The binder, a nanobody, covers the N-terminal stretch and neighbouring helices of its target, a type II toxin-antitoxin mRNA interferase toxin of the RelE/StbE family.

Target sequence: MTKIEIKRDVERYLEKNLSIAEDIIDKIKKCLGEYLFVNINSCNKHELKGNCKGFWRLHVPHDHVVIYVIEGAEPNRYAAVLKIMTEKKYHNWLKSC

Starting binder: EVQLVESGGGVVQPGGSLRLSCAASGFFFSLYMMYWYRQAAGIERELIASISSKGSTRYADSVKGRFTISRDNSENTMYLQMNSLRAEDTGLYYCVKDDTLVDYPSEDEDDLHWGQGTLVTVSS

Modelled complex:
């Protein structure tokens, strides 16, 4: 399992939304820790395009999306989770890319 | 900012007990793996206990059965109950936060945030 960094703004969002936080964190650990570089059906991950190239998104429970980047150097690359938002906000945010 | 403030250290006779506390702030405490390390004079820092976000614990052989790590996520506080203390337990005890989401101790010291330490002295 690879390490995962969580930016403070994402932590604050989860602290304010305790009822959904455990499910979202469990998905992050599975998909960005256990399966960061492996495509499995339950981990809906995708690198963004255009002006957002280099950012990735992962769909998480409760109609949320996390935005992450891959940091570090081989063989110790890892995910840093930068943003979390609802799917509705994510689709609007994508238009700004 | 991450702050870790240890307390509860002091002087105790062999066979005695102490309870250390670590007050944590500046991060979502319940998400992270937490540790107690100790350092005796002239020796490298030793990981002695760890507690995961879900409460799973691990201990170094040197303290197993005598020390108990626990956490109170509602109070943002970690504890170390130290029983049957020995002279070799003397040292500076650090509260440590893993800066990453992991289920096992990080091997990279750059991933750790350290408190200032609290001194425990076991003297006969």
């Amino acid at each position: 399992m690879t390490k995962i960094e969580i930016k403070r703004d994402v932590e604050r969002y989860l602290e304010k939304n305790l009822s959904i936080a455990e499910d979202i964190i469990d998905k992050i650990k599975k998909c960005l820790g256990e399966y960061l570089f492996v495509n499995i059906n339950s981990c809906n991950k995708h690198e963004l395009k255009g002006n957002c190239k280099g950012f990735w998104r992962l769909h998480v429970p409760h109609d949320h999306v996390v935005i992450y980047v891959i940091e570090g150097a081989e063989p110790n690359r890892y995910a840093a989770v930068l943003k979390i938002m609802t799917e509705k906000k994510y689709h609007n945010w994508l238009k700004s890319c | 900012e991450v702050q870790l403030v240890e307390s509860g250290g002091g002087v105790v006779q062999p066979g005695g007990s102490l309870r250390l506390s670590c007050a944590a702030s500046g991060f979502f405490f319940s998400l992270y793996m937490m540790y107690w390390y100790r350092q005796a004079a002239g020796i490298e820092r030793e990981l002695i206990a760890s507690i995961s976000s879900k409460g799973s614990t691990r201990y170094a052989d040197s303290v197993k059965g005598r020390f108990t790590i626990s956490r109170d996520n509602s109070e943002n506080t970690m504890y170390l109950q130290m029983n049957s203390l020995r002279a070799e337990d003397t040292g500076l005890y650090y509260c440590v936060k893993d800066d990453t989401l992991v289920d096992y101790p990080s091997e990279d010291e750059d991933d750790l945030h350290w408190g200032q330490g609290t001194l425990v002295t076991v003297s006969s």

Numbering runs sequentially along each chain, not by an antibody scheme. Binder CDR1 meets the target's helical face from R8 to I25, CDR2 reaches target E22 and D26, and CDR3 lies along target M1 to I6 and reaches K29. All structures and outcomes here are computed, not measured. Each trial alters the template, the best binder so far.

## Trial 1

How does replacing F with S at position 28, L with Y at 31 and D with N at 103 alter the interaction?

It is predicted to be greatly diminished. In the template, binder F28 rests against target E11, L14, E15 and L18, binder L31 meets target I25, and binder D103 forms a salt bridge with target K29. The variant has no reliable pose, and blame cannot be apportioned.

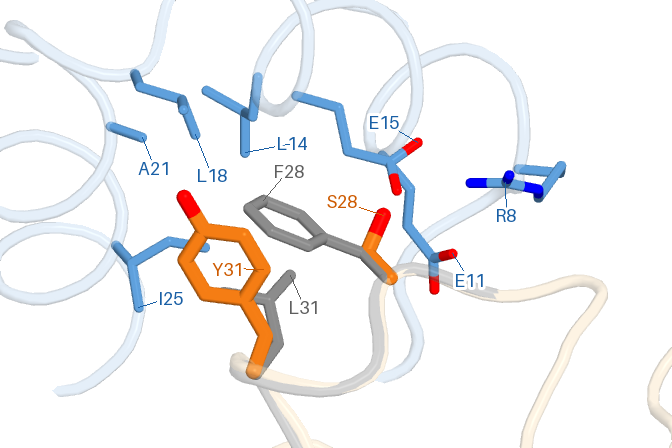
F to S at 28 and L to Y at 31 are laid onto the template's pose, old side chains gray and new orange, with target R8, E11, L14, E15, L18, A21 and I25 blue. Each close-up shows one of several predicted models, with close polar atoms joined by dashes; the text counts only contacts that most of the models share.

## Trial 2

Would a variant with M to F at position 33 bind better or worse than the template?

Worse, by prediction. Binder M33 has no lasting target contact and the variant cannot be placed with confidence, so contacts leave this unexplained.

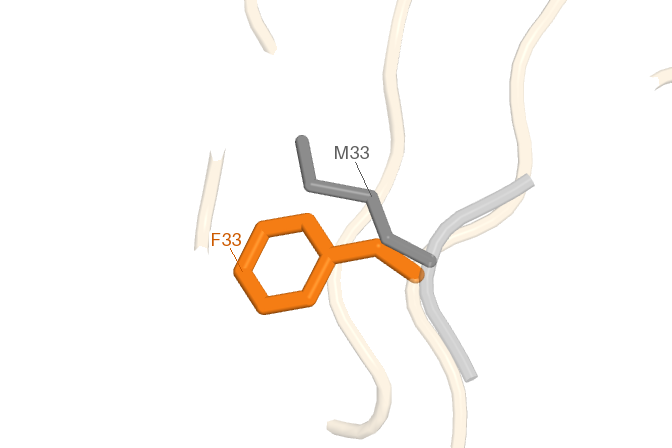
M to F at 33, with no target residue close enough to draw.

## Trial 3

Would you expect L to I at position 31, K to G at 54 and E to T at 107 to destabilise the complex?

No, it is predicted to be stabilised, and this becomes the template. Binder I31 still meets target I25, binder G54 gives up salt bridges to target E22 and D26, and position 107 stays out of steady contact. Binder F28 now also reaches target A21, so better nonpolar packing may outweigh the lost charge pairs.

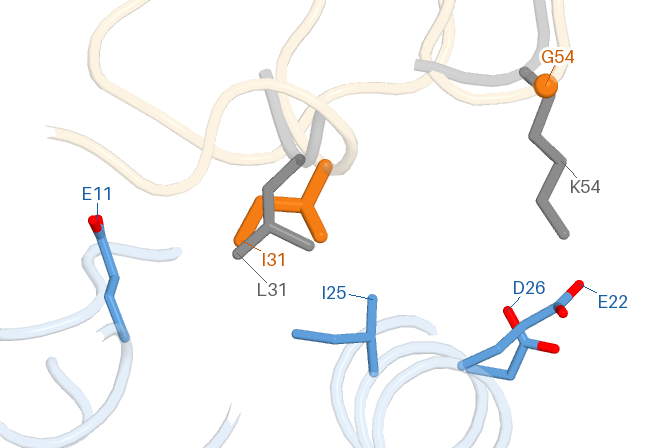
L to I at 31 and K to G at 54, with target E11, E22, I25 and D26.

## Trial 4

Were the binder to carry T to I at position 100, how would it fare?

Far worse than the template, the model predicts. Binder T100 lies against target K3, and isoleucine adds target I4. That gain does not explain the drop, but threonine's smaller size or hydroxyl may matter.

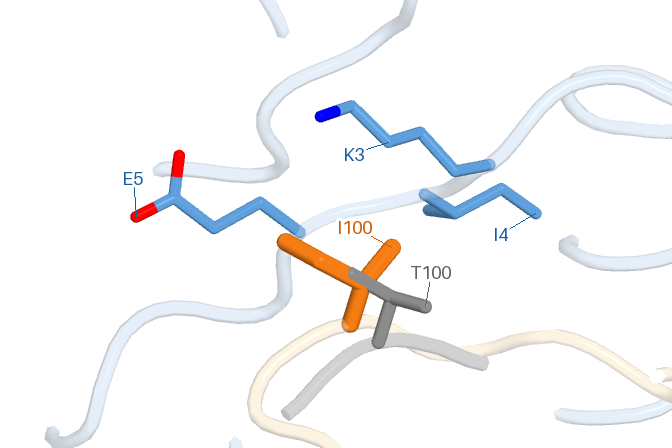
T to I at 100, with target K3, I4 and E5.

## Trial 5

Would F to L at position 28, I to V at 31 and Y to F at 32 raise or lower binding?

They lower predicted binding sharply. Binder L28 keeps only target L14 and E15, while binder V31 still meets target I25. Lacking a hydroxyl, binder F32 touches target E11 without tyrosine's hydrogen bond. Either loss could contribute.

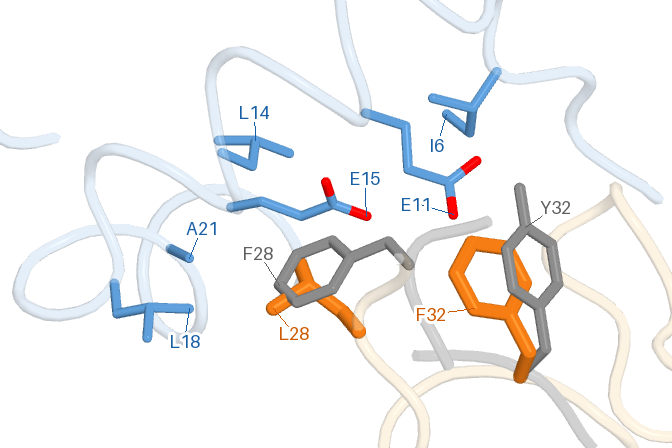
F to L at 28 and Y to F at 32, with target E11, L14, E15, L18 and A21.

## Trial 6

How do D to V at position 98 and T to I at 100 alter the interaction?

The modelled interaction is much weaker. Neither residue at binder position 98 holds a target contact, and binder I100 again adds target I4 to K3. Since I100 fares badly alone, it is the likelier cause.

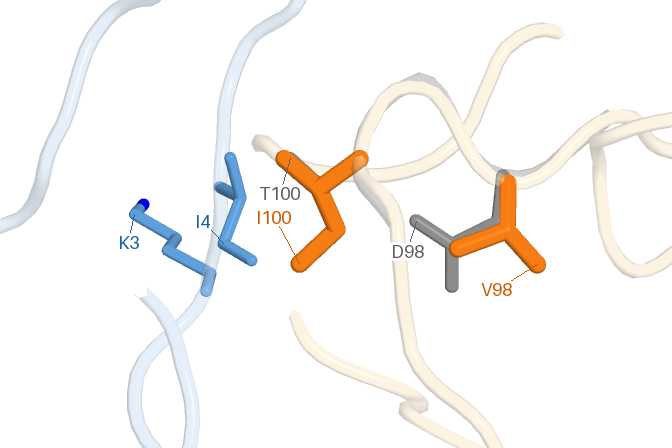
D to V at 98 and T to I at 100, with target K3 and I4.

## Trial 7

Would a variant with V to T at position 102 and D to A at 110 bind better or worse than the template?

Neither: it is predicted to bind about the same, and the template stays. Binder position 102 loses a glancing touch on target M1, position 110 has no steady contact either way, and binder L101 gains target I25.

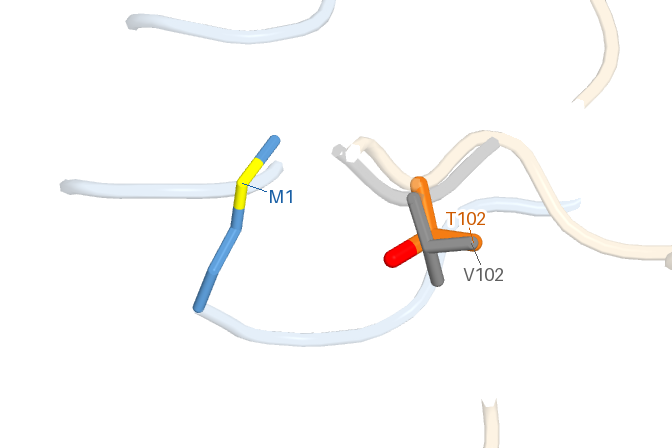
V to T at 102, with target M1.

## Trial 8

Would D to N at position 99 and Y to E at 104 destabilise the complex?

No, the computed complex is more stable, and both replacements are carried forward. Binder Y104 only grazes target M1, and binder D99, N99 and E104 have no steady partner on the target. Contacts do not account for the gain.

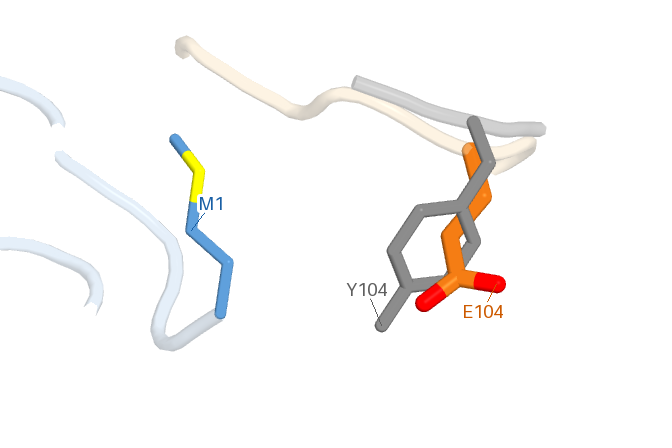
Y to E at 104, with target M1.

## Trial 9

How would the binder fare with D to V at position 98 alone?

Better, by prediction, making this the template. Binder position 98 still has no steady target contact, so the effect is probably indirect, perhaps through loop shape. Binder T100 gains packing against target I4 and E5, while binder D103 loses its salt bridge to target K29. A replacement from a losing combination can thus help in another setting.

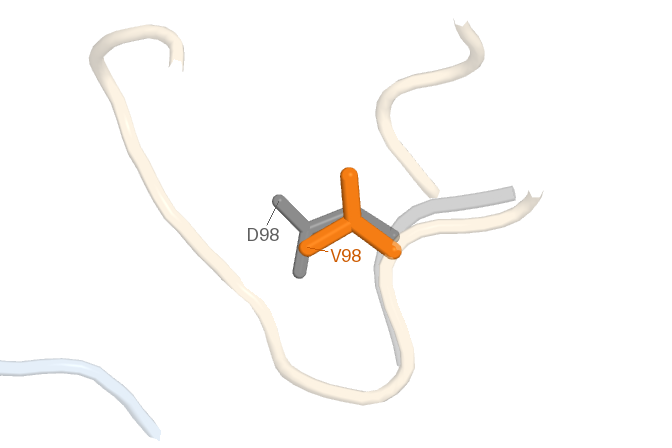
D to V at 98, with no target residue near enough to show.

## Trial 10

Would F to S at position 27 and L to I at 101 raise or lower binding?

Expected binding falls steeply. Binder position 27 loses faint contacts with target R8, E11 and E15. Binder I101 keeps leucine's backbone hydrogen bond to target I4 and its packing on I6 and K29, adding packing on I4. Although binder D108 gains a salt bridge to target K3, binder F28 loses target A21 and its backbone hydrogen bond to E11, which suggests a disturbed CDR1.

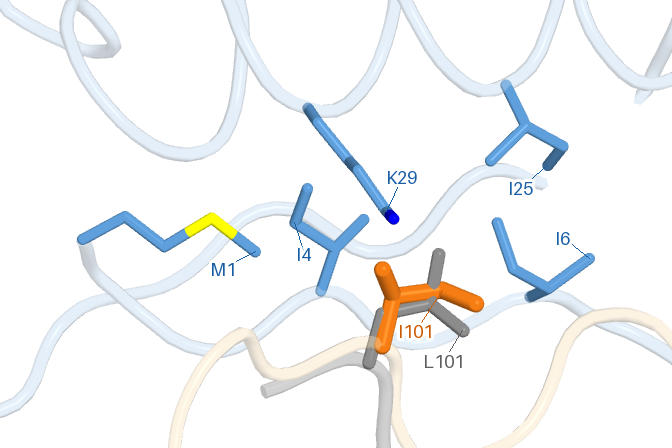
L to I at 101, with target M1, I4, I6, I25 and K29.

## Trial 11

What do G to Y at position 26, Y to P at 32 and L to T at 101 do to the interaction?

They are predicted to weaken it greatly. The original residues hydrogen-bond to target R8, E11 and I4, respectively. Proline cannot supply tyrosine's hydroxyl and threonine offers less nonpolar surface than leucine, but without a trustworthy pose these explanations remain tentative.

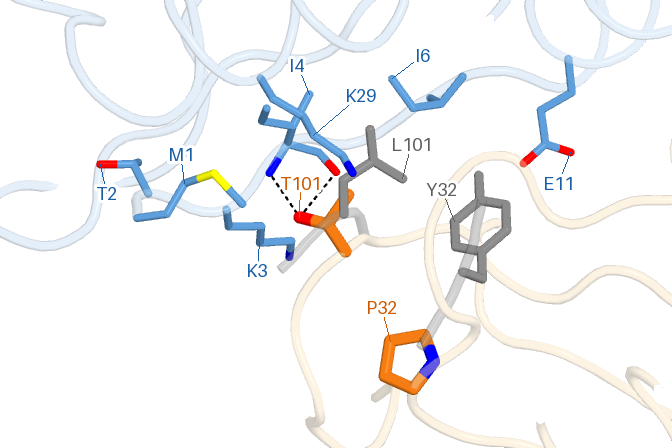
Y to P at 32 and L to T at 101, with target residues including I4, I6, E11 and K29.

## Trial 12

With G to P at position 26, would the variant bind the target better or worse than the template?

Worse, according to the model. The backbone hydrogen bond to target R8 survives, so contacts offer no explanation. Proline may restrict a backbone shape that glycine allows.

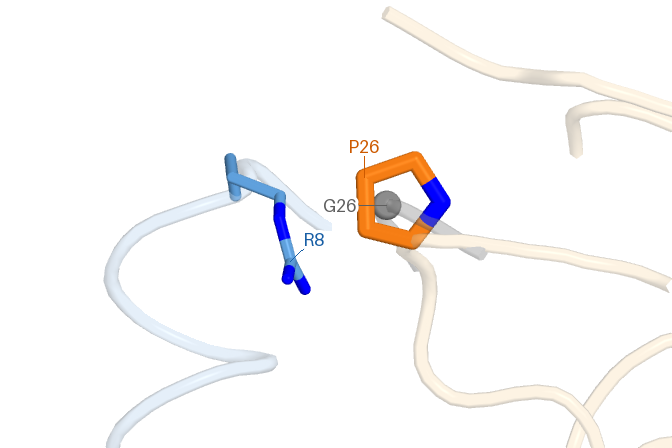
G to P at 26, with target R8.

## Trial 13

Should F to I at position 28 and Y to R at 32 destabilise the complex?

Yes, severely in the prediction, and no dependable pose emerges. Both aromatic rings that pack against target E11 are gone. Arginine could in principle pair with that glutamate, but apparently does not compensate.

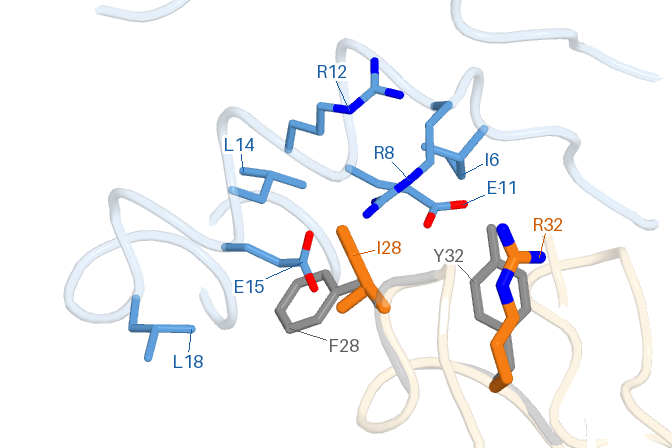
F to I at 28 and Y to R at 32, laid onto the template's pose near target R8, E11, L14, E15 and L18.

## Trial 14

With F to R at position 28, how would the binder fare?

It is expected to fare far worse, and its placement is uncertain. Binder F28 spans target E11, L14, E15, L18 and A21. Despite the glutamates, this patch seems to prefer a nonpolar ring to a positive charge.

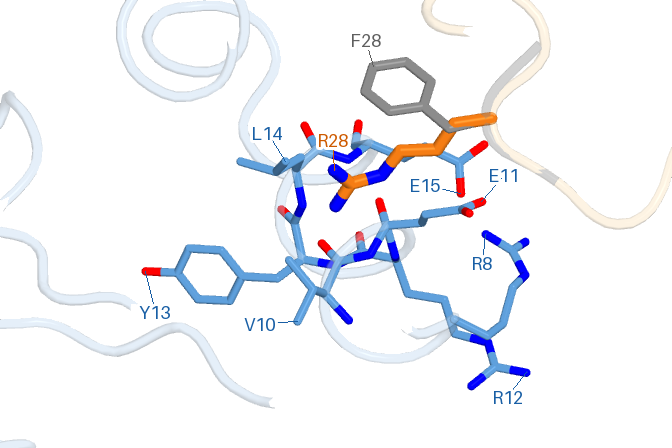
F to R at 28, laid onto the template's pose near target R8, E11, L14 and E15.

## Trial 15

Do F to L at position 28 and V to S at 102 raise or lower binding?

They lower computed binding greatly. Binder L28 retains target E11, L14 and E15 but misses L18 and A21, so being nonpolar may not suffice. Binder position 102 trades packing on target K3 for a brush with M1, and binder D111 loses its salt bridge to that lysine.

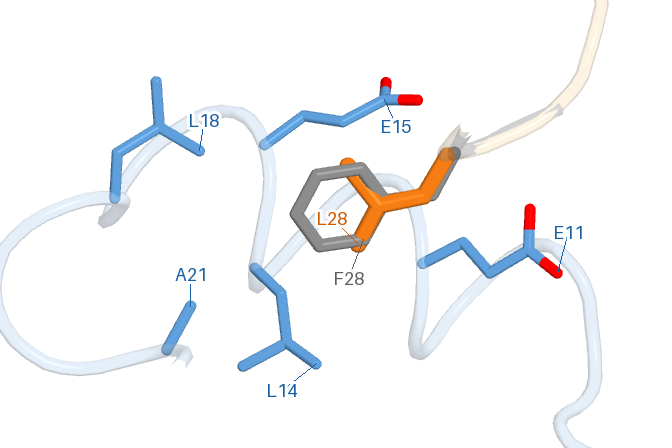
F to L at 28, with target E11, L14, E15, L18 and A21.

## Trial 16

How do F to H at position 28, T to Y at 100 and D to E at 111 change the interaction?

It is much diminished in the model. Binder H28 adds a backbone hydrogen bond to target E15 but loses L18 and A21. Binder Y100 adds target Y78, while binder E111 keeps the salt bridge to target K3 without the packing. The additions apparently cannot offset the losses.

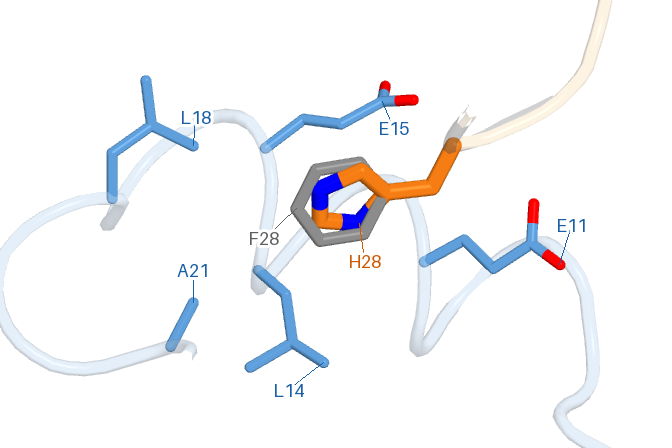
F to H at 28, with target E11, L14, E15, L18 and A21.

## Trial 17

Would a variant with F to D at position 28 and D to Y at 108 bind better or worse?

Far worse, by prediction, with no reliable pose. Binder D108 only skims target K3, so suspicion falls on position 28, where aspartate removes the ring and may repel target E11 and E15.

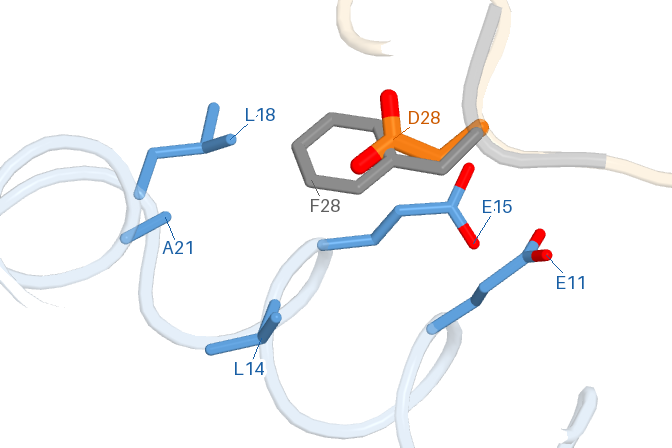
F to D at 28, laid onto the template's pose with target E11, L14, E15, L18 and A21.

## What the target wants

The best design comes from trial 9 and is predicted to bind far better than the start, with a confidently modelled interface. It carries L to I at position 31, K to G at 54, D to V at 98, D to N at 99, Y to E at 104 and E to T at 107.

Best binder: EVQLVESGGGVVQPGGSLRLSCAASGFFFSIYMMYWYRQAAGIERELIASISSGGSTRYADSVKGRFTISRDNSENTMYLQMNSLRAEDTGLYYCVKVNTLVDEPSTDEDDLHWGQGTLVTVSS

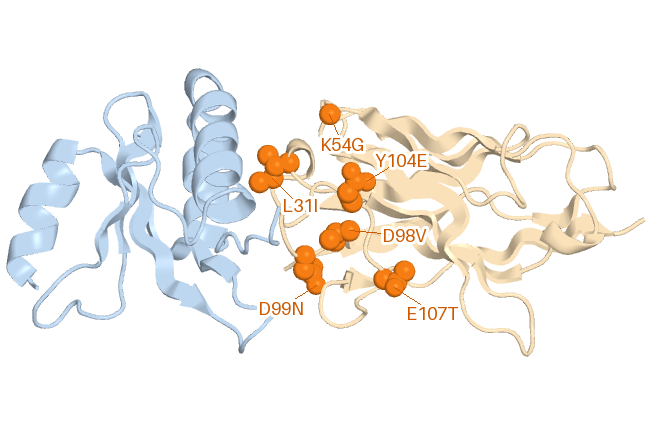
The whole final complex, target pale blue and binder pale orange, with side chains that differ from the start as orange spheres.

On the helical face, the predictions favor phenylalanine at binder position 28, reaching from target E11 to L18 and A21. Every variant replacing it fares far worse, though only arginine is tested alone. Nearby they favor a flexible G26 at target R8, a nonpolar I31 on target I25, and Y32 hydrogen-bonded to target E11, although positions 31 and 32 change only in combinations.

Along the N-terminal stretch, the favored binder has a small, polar T100 against target K3, I4 and E5, and a nonpolar L101 that pairs backbones with target I4 and rests on I6 and K29. Its nonpolar V102 and acidic D111 hold target K3.

The predictions argue against proline at binder position 26, charged or smaller residues at 28, phenylalanine at 33 and isoleucine at 100. Salt bridges to target E22, D26 and K29 appear dispensable, while a residue without steady contact, such as binder V98, can still improve the modelled fit.